Interviewer: The target is a bacterial type IV restriction endonuclease Mrr domain-containing protein: MPPDWSDYQENAAVFFRGLGMHAETNASLSGVRTTHHVDVAVRSEHSGFSILWIVECKRWKTKVSKLHVLALRQIVTDLGADRGVLLCEAGVQSGAAEASNLTNVSISSLKALQSTAYEQIHAMRIRDLFDRVEACKVRYWAIPKTIRIECGLRPEVGDLSYSGANIIDVLSELLSKGLRGNYPITCDELRSTVARLPALYESSEVLLRILAPVVSELESRLEVGEAAFKETDSA

The starting design is an 82-residue minibinder: MSFLERVADVLAELAEDPDEDPFEEKFVDAVNIFILMALNVAADPKSKENRRLLNRSIKRLLDLIEEYKASEPERAARRAKR

Modelled complex:
Amino acid sequence: MPPDWSDYQENAAVFFRGLGMHAETNASLSGVRTTHHVDVAVRSEHSGFSILWIVECKRWKTKVSKLHVLALRQIVTDLGADRGVLLCEAGVQSGAAEASNLTNVSISSLKALQSTAYEQIHAMRIRDLFDRVEACKVRYWAIPKTIRIECGLRPEVGDLSYSGANIIDVLSELLSKGLRGNYPITCDELRSTVARLPALYESSEVLLRILAPVVSELESRLEVGEAAFKETDSA
Amino acid sequence: MSFLERVADVLAELAEDPDEDPFEEKFVDAVNIFILMALNVAADPKSKENRRLLNRSIKRLLDLIEEYKASEPERAARRAKR
């Protein structure tokens, strides 16, 4: 069954949000000359730079024409946007591809974007998590034993609630395998059971979805332990 | 000496040695893994998978006990230099 046009537009927004960007459907944006209504407005900030992309979604049966490309180029220019993306599933009419060539307007499909961009972005996100866990290892052992125990980072015998060292070991194994990208990936069944994490991960999407919050929790717990250590040191 | 007595002896020795903190934590984690696997077997005695994991956790502890014993000369040398 072909997707409804409003579903396609929202699916495109979900795609960009999955990349960590802000996406608003049916956005109304003020340009130099006039107000524009665009299917999806995508925004992100990198190192103090803001970006704005304008996304126009064509009905799944509609081929992209030269006029569609030229209209999007004008909208991008009038809004001062960085890029235009024209999404379609039915392909392009003669002249449309030529009209987009060497411009800041791209023609693609949501499926093509998903398959290409997700793989590359997922690899980047896995690298980020891996690097953060490597930093967590150093932070963990810098906190004295008594403080690690008091803050719930280091369990005593019989305490099955949280083990920072075990979590770090599981994360290190999984993320290092994730860097290689050979799915499915697995980790030590014993450590994963104690960590209450799956031992097998079918894809980079599953890996990132499950492990990102685990890394964030570890970092938050380390901040608590480091703050406690700083207080005892200043006394 | 029984398996559990050997585990308890290593735990007691590690608690008294501040220089062995990273190994102590590794050993405590292995003990807690063993406890969890034993609880899983108790909860589902027919599970072959749970029994397999329990056996692996015991083997891991025995290997750590041997590693600890094999490190005694090095540990003794460190104490003598203090």

Where do they meet?

Designer: The binder's second helix runs from target residues Y140, W141, K145 and R148, along the loop spanning R154 to S163, to the nonpolar L190 and V194. Its third helix faces target L190 and the acidic E189. Every structure and binding effect here is predicted by computation, not measured.

Interviewer: What happens with P22R in the binder?

Designer: Predicted affinity is higher, so this becomes the best design so far. Proline and arginine both rest against target W141, while binder D21 loses its contact with target K145. Arginine can interact well with an aromatic ring, but the contacts do not establish why it helps.

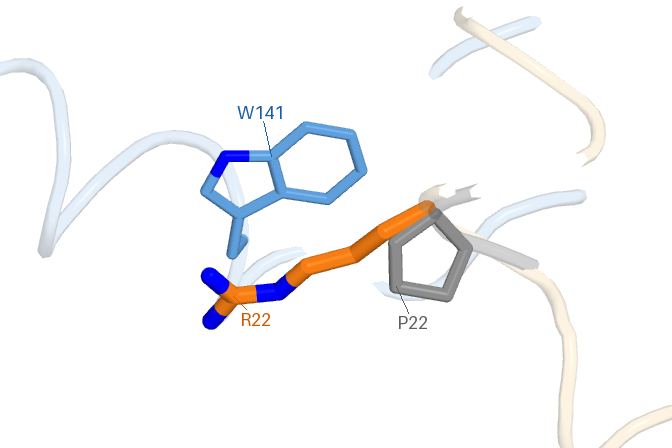
P22R beside target W141, with the old side chain gray, the new one orange and target residues blue. In every panel, a dashed line is a polar contact in that particular model; the text goes by what most predictions agree on, which may be fewer bonds.

Interviewer: Keeping R22, what about E25N with R56E?

Designer: The pair gives higher predicted affinity and is carried forward. In the second helix, E25 forms a salt bridge with target R148 and a hydrogen bond with Y140. The shorter, neutral N25 hydrogen-bonds to both, staying against W141 and R154 but leaving A165. In the third helix, E56 gives up the arginine's salt bridges to target D188 and E189 and still touches L190. Asparagine may fit its polar surroundings better, but neither substitution can be credited alone.

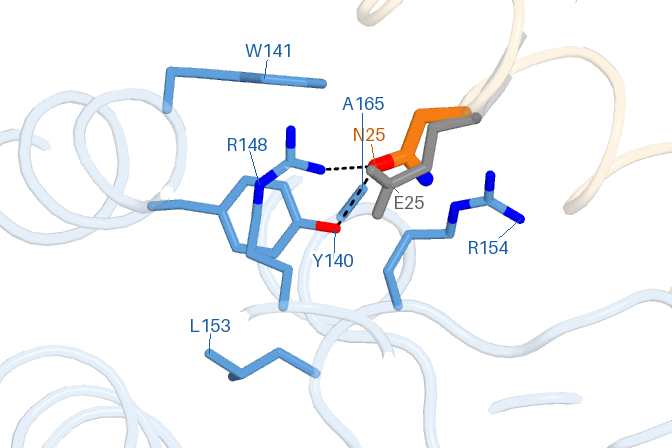
E25N among target Y140, W141, R148, R154 and A165.

Interviewer: And D29F together with L53E?

Designer: This variant has lower predicted affinity than the best design so far and is dropped. F29 trades a hydrogen bond to target S163 for contact with S163, N166, R191 and V194. E53 still touches target L190, but puts a negative charge near E189, where leucine made an uncharged contact. Binder N25 also loses its bond to R148, and binder I33 and L36 lose touch with V194 and T193, respectively. Lost hydrogen bonds, ring bulk or repulsion could each be responsible.

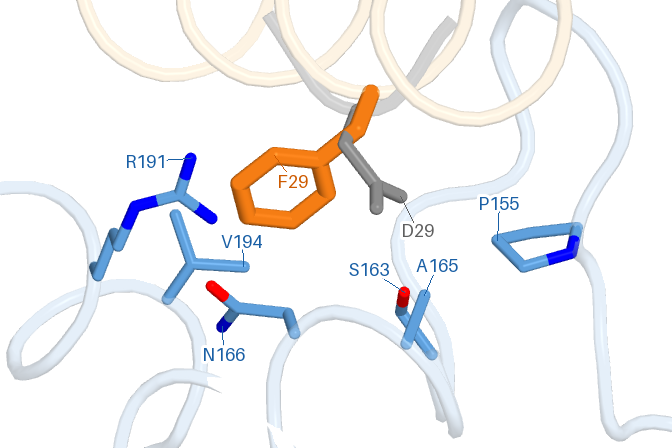
D29F with target S163, N166, R191 and V194.

Interviewer: What does E56A do to the best design so far?

Designer: Predicted affinity is essentially unchanged, so E56 stays. Glutamate lies against target L190, whereas alanine only grazes it. That suggests the glutamate itself contributes little.

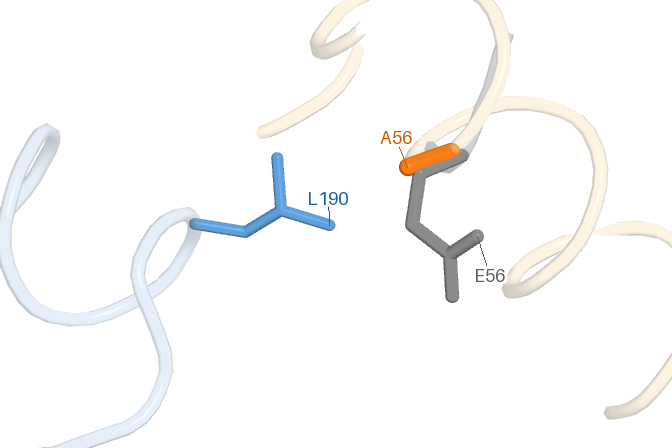
E56A next to target L190.

Interviewer: How about L36Q with R60L?

Designer: Together they leave predicted affinity about level, and neither is kept. The polar Q36 retains leucine's contacts with target L160 and V194 but loses T193. In the third helix, L60 scarcely reaches target L190 and gives up arginine's salt bridge to D188, while removing a positive charge near R191. Binder I35 gains contact with L160, and binder E56 now lies near the like-charged E189. Gains and losses may offset each other.

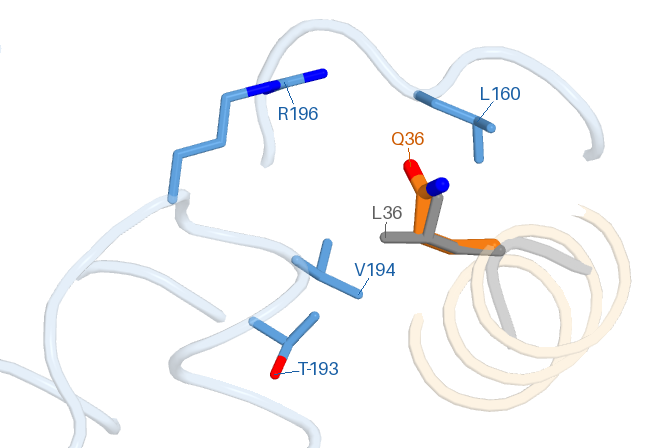
L36Q with target L160, T193 and V194.

Interviewer: What if R22P restores the starting proline?

Designer: There is no clear change in predicted affinity, and R22 remains. Proline also meets target W141, though binder N25 loses contact with R154. Arginine's earlier advantage does not show now that N25 and E56 are present, and the contacts do not say why.

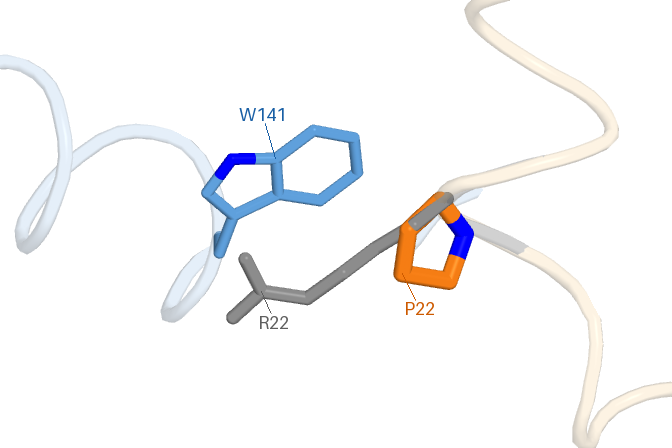
R22P beside target W141.

Interviewer: And shortening an acidic side chain with E24D?

Designer: Predicted affinity holds steady, so the design keeps E24. Both acids form salt bridges with target K145 and R154. Nearby, binder D21 gains contact with W141, and binder V28 touches R154 as N25 leaves it. This basic patch seems to accept either length.

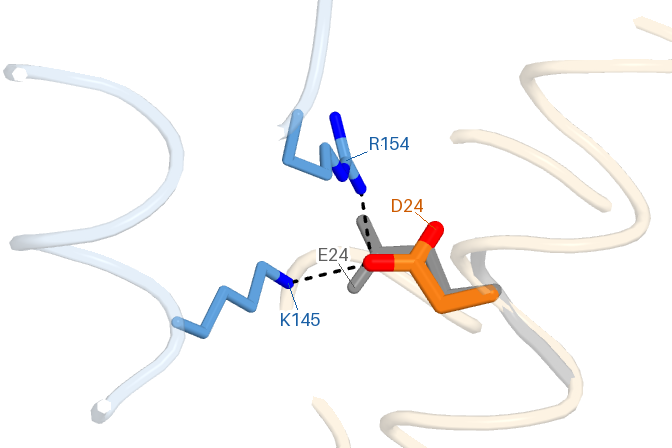
E24D with target K145 and R154.

Interviewer: What comes of N25I?

Designer: Predicted affinity is lower, and N25 stays. Isoleucine touches target W141, R154, P155 and A165, but its hydrocarbon side chain cannot make asparagine's hydrogen bonds to Y140 and R148. Since this is the only substitution, the position evidently matters, probably because those polar groups need a partner.

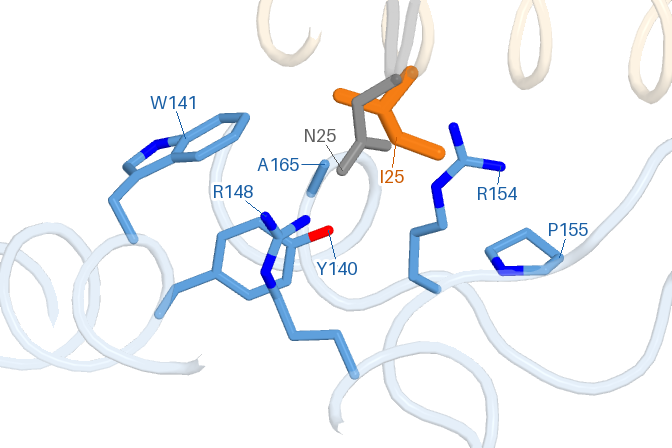
N25I among target Y140, W141, R148, R154, P155 and A165.

Interviewer: How does R22V fare?

Designer: It matches the best design so far in predicted affinity and is not adopted. Valine touches target W141 as arginine does, so a positive charge looks unnecessary here.

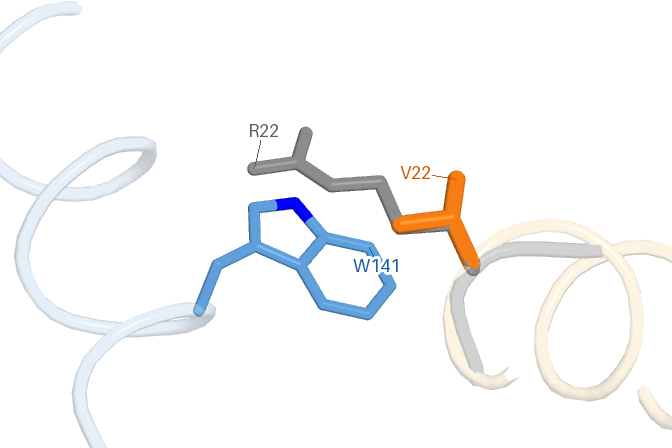
R22V beside target W141.

Interviewer: What about M37F, further along that helix?

Designer: Predicted affinity stays about the same, and M37 is retained. Both side chains lie against target L190 and T193. The surface appears to take a rigid ring as readily as a flexible nonpolar chain.

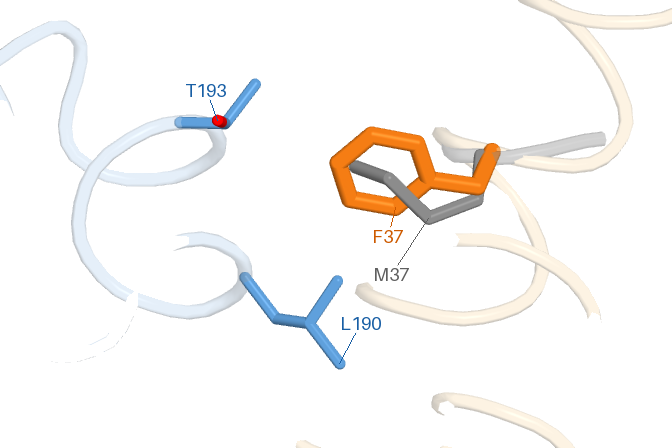
M37F with target L190 and T193.

Interviewer: And removing a side chain with R22G?

Designer: That makes no appreciable difference to predicted affinity, and R22 stays. Glycine hardly reaches target W141, so arginine's contact with the ring seems to add little in this design.

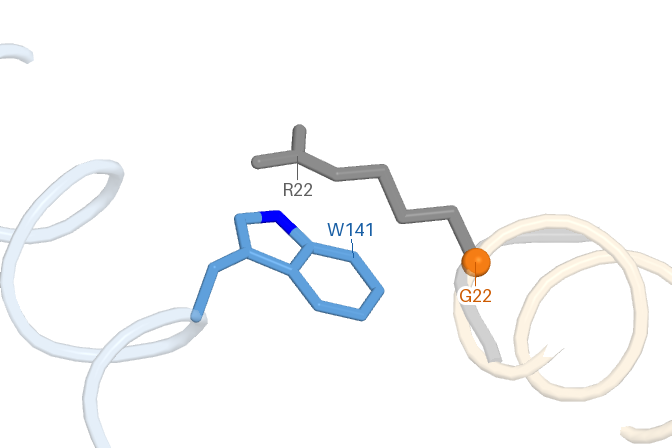
R22G beside target W141.

Interviewer: What does E49D do in the third helix?

Designer: Predicted affinity is comparable, so E49 remains. Glutamate sits near the like-charged target E189, while the shorter aspartate has no stable target contact. However, binder E56 now lies near E189 and loses L190, so one repulsion may simply replace another.

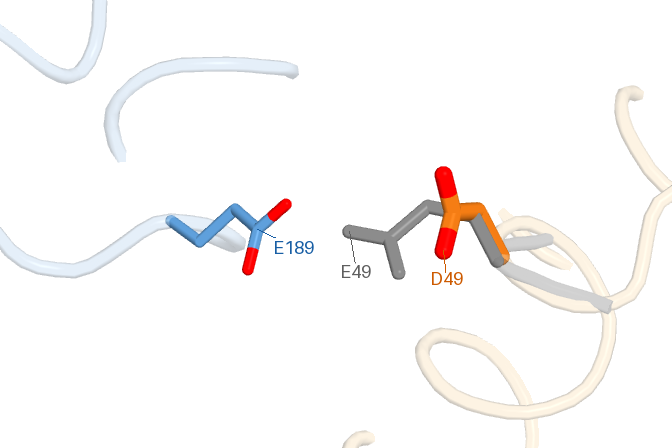
E49D near target E189.

Interviewer: How about V31Y, facing the target loop?

Designer: The variant is on a par in predicted affinity and is set aside. Tyrosine, like valine, touches target V157. Neighboring binder N32 gains side-by-side contact with G158 but loses it with V157 and L160, so the ring seems to redistribute contacts without net benefit.

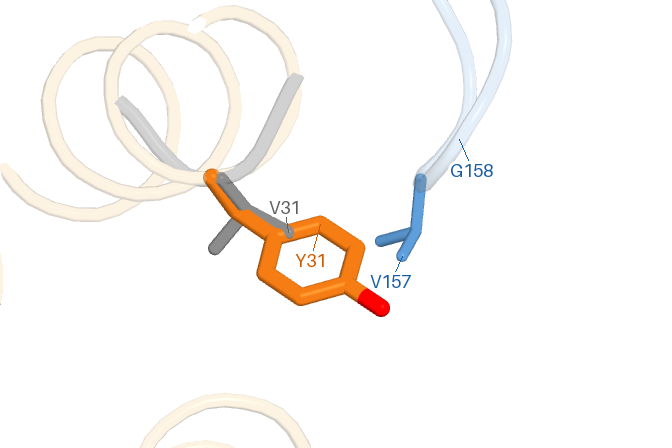
V31Y with target V157 and G158.

Interviewer: And R60L on its own?

Designer: Again predicted affinity is about level, leaving R60 in place. The salt bridge to target D188 and most contact with L190 go, as does the like-charge pairing with R191, while binder E56 lies near E189. Arginine's attraction and repulsion may roughly cancel. This also suggests that L36Q was close to neutral in the earlier pair.

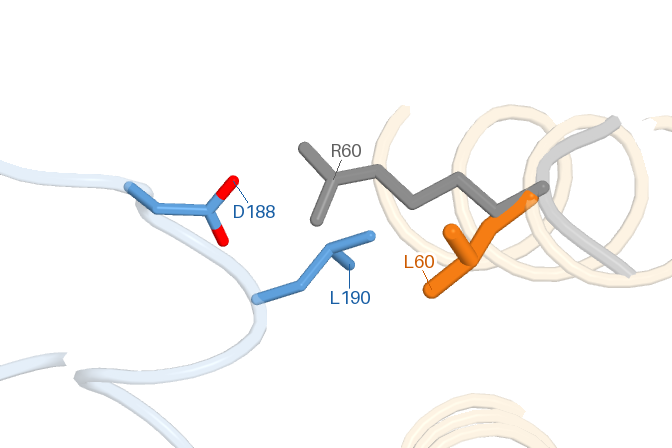
R60L with target D188 and L190.

Interviewer: What happens with R22S?

Designer: No real shift in predicted affinity follows, and serine is not kept. It touches target W141 as arginine does, so a small polar residue also appears acceptable.

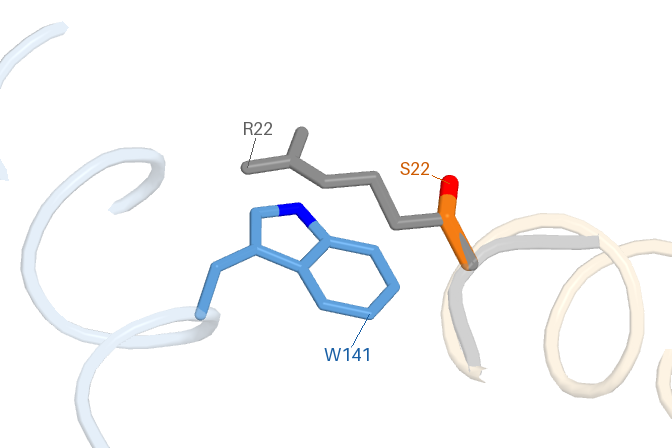
R22S beside target W141.

Interviewer: And V31L?

Designer: Predicted affinity is much the same, so V31 stays. The larger leucine meets the same target residue, V157. As with tyrosine, extra bulk finds no new partner.

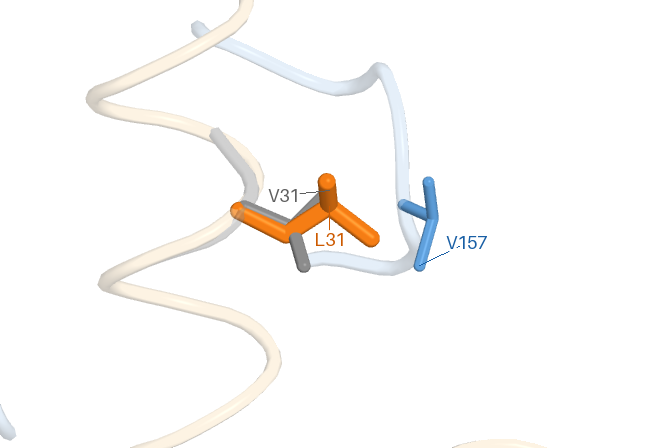
V31L next to target V157.

Interviewer: What about R22K?

Designer: Lysine leaves predicted affinity effectively unchanged and is not adopted. It preserves both the positive charge and the contact with target W141, consistent with a tolerant position.

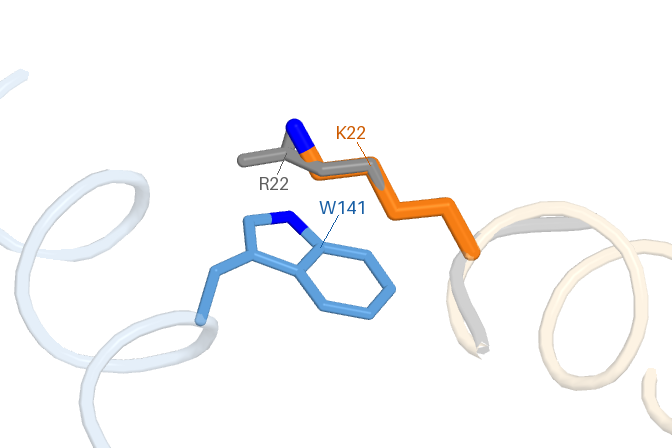
R22K beside target W141.

Interviewer: Which design is best overall?

Designer: The one carrying P22R, E25N and R56E, with far higher predicted affinity than the start and a confidently modelled interface: MSFLERVADVLAELAEDPDEDRFENKFVDAVNIFILMALNVAADPKSKENRRLLNESIKRLLDLIEEYKASEPERAARRAKR

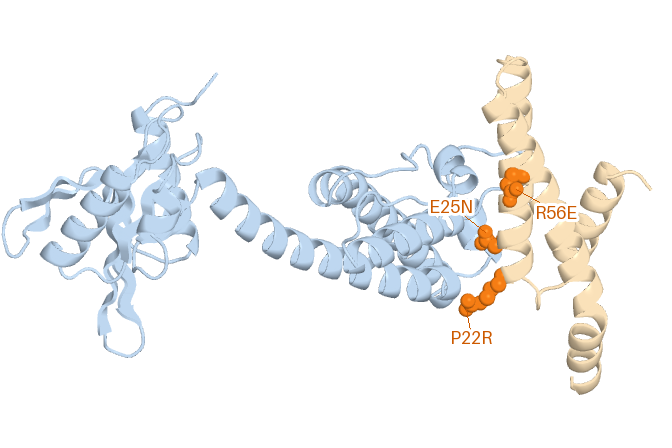
The final complex, with the target pale blue, the binder pale orange and side chains that differ from the start as orange spheres.

Interviewer: What does this target want from a binder?

Designer: The predictions favor a second helix with polar partners at one end and nonpolar ones at the other. The clearest preference is at binder position 25, where asparagine hydrogen-bonds to target Y140 and R148 and isoleucine lowers predicted affinity. Either acid at binder position 24 pairs with target K145 and R154, and binder D29 bonds to S163.

Binder N32 hydrogen-bonds to the target backbone at E156, G158 and D159. Binder L11, V28 and V31 cover target V157, while binder I33, L36, M37 and L53 cover the surface formed by L160, L190, T193 and V194. Several of these, including N32 and I33, are never substituted, so their importance is inferred from the model alone.

Binder positions 22, 31, 37, 49, 56 and 60 tolerate the alternatives tried in the final design, and extra bulk at 31 or 37 brings no predicted gain. The predictions argue against replacing the polar group at 25 with a hydrocarbon, and against combining a bulky ring at 29 with an acid at 53, beside target E189.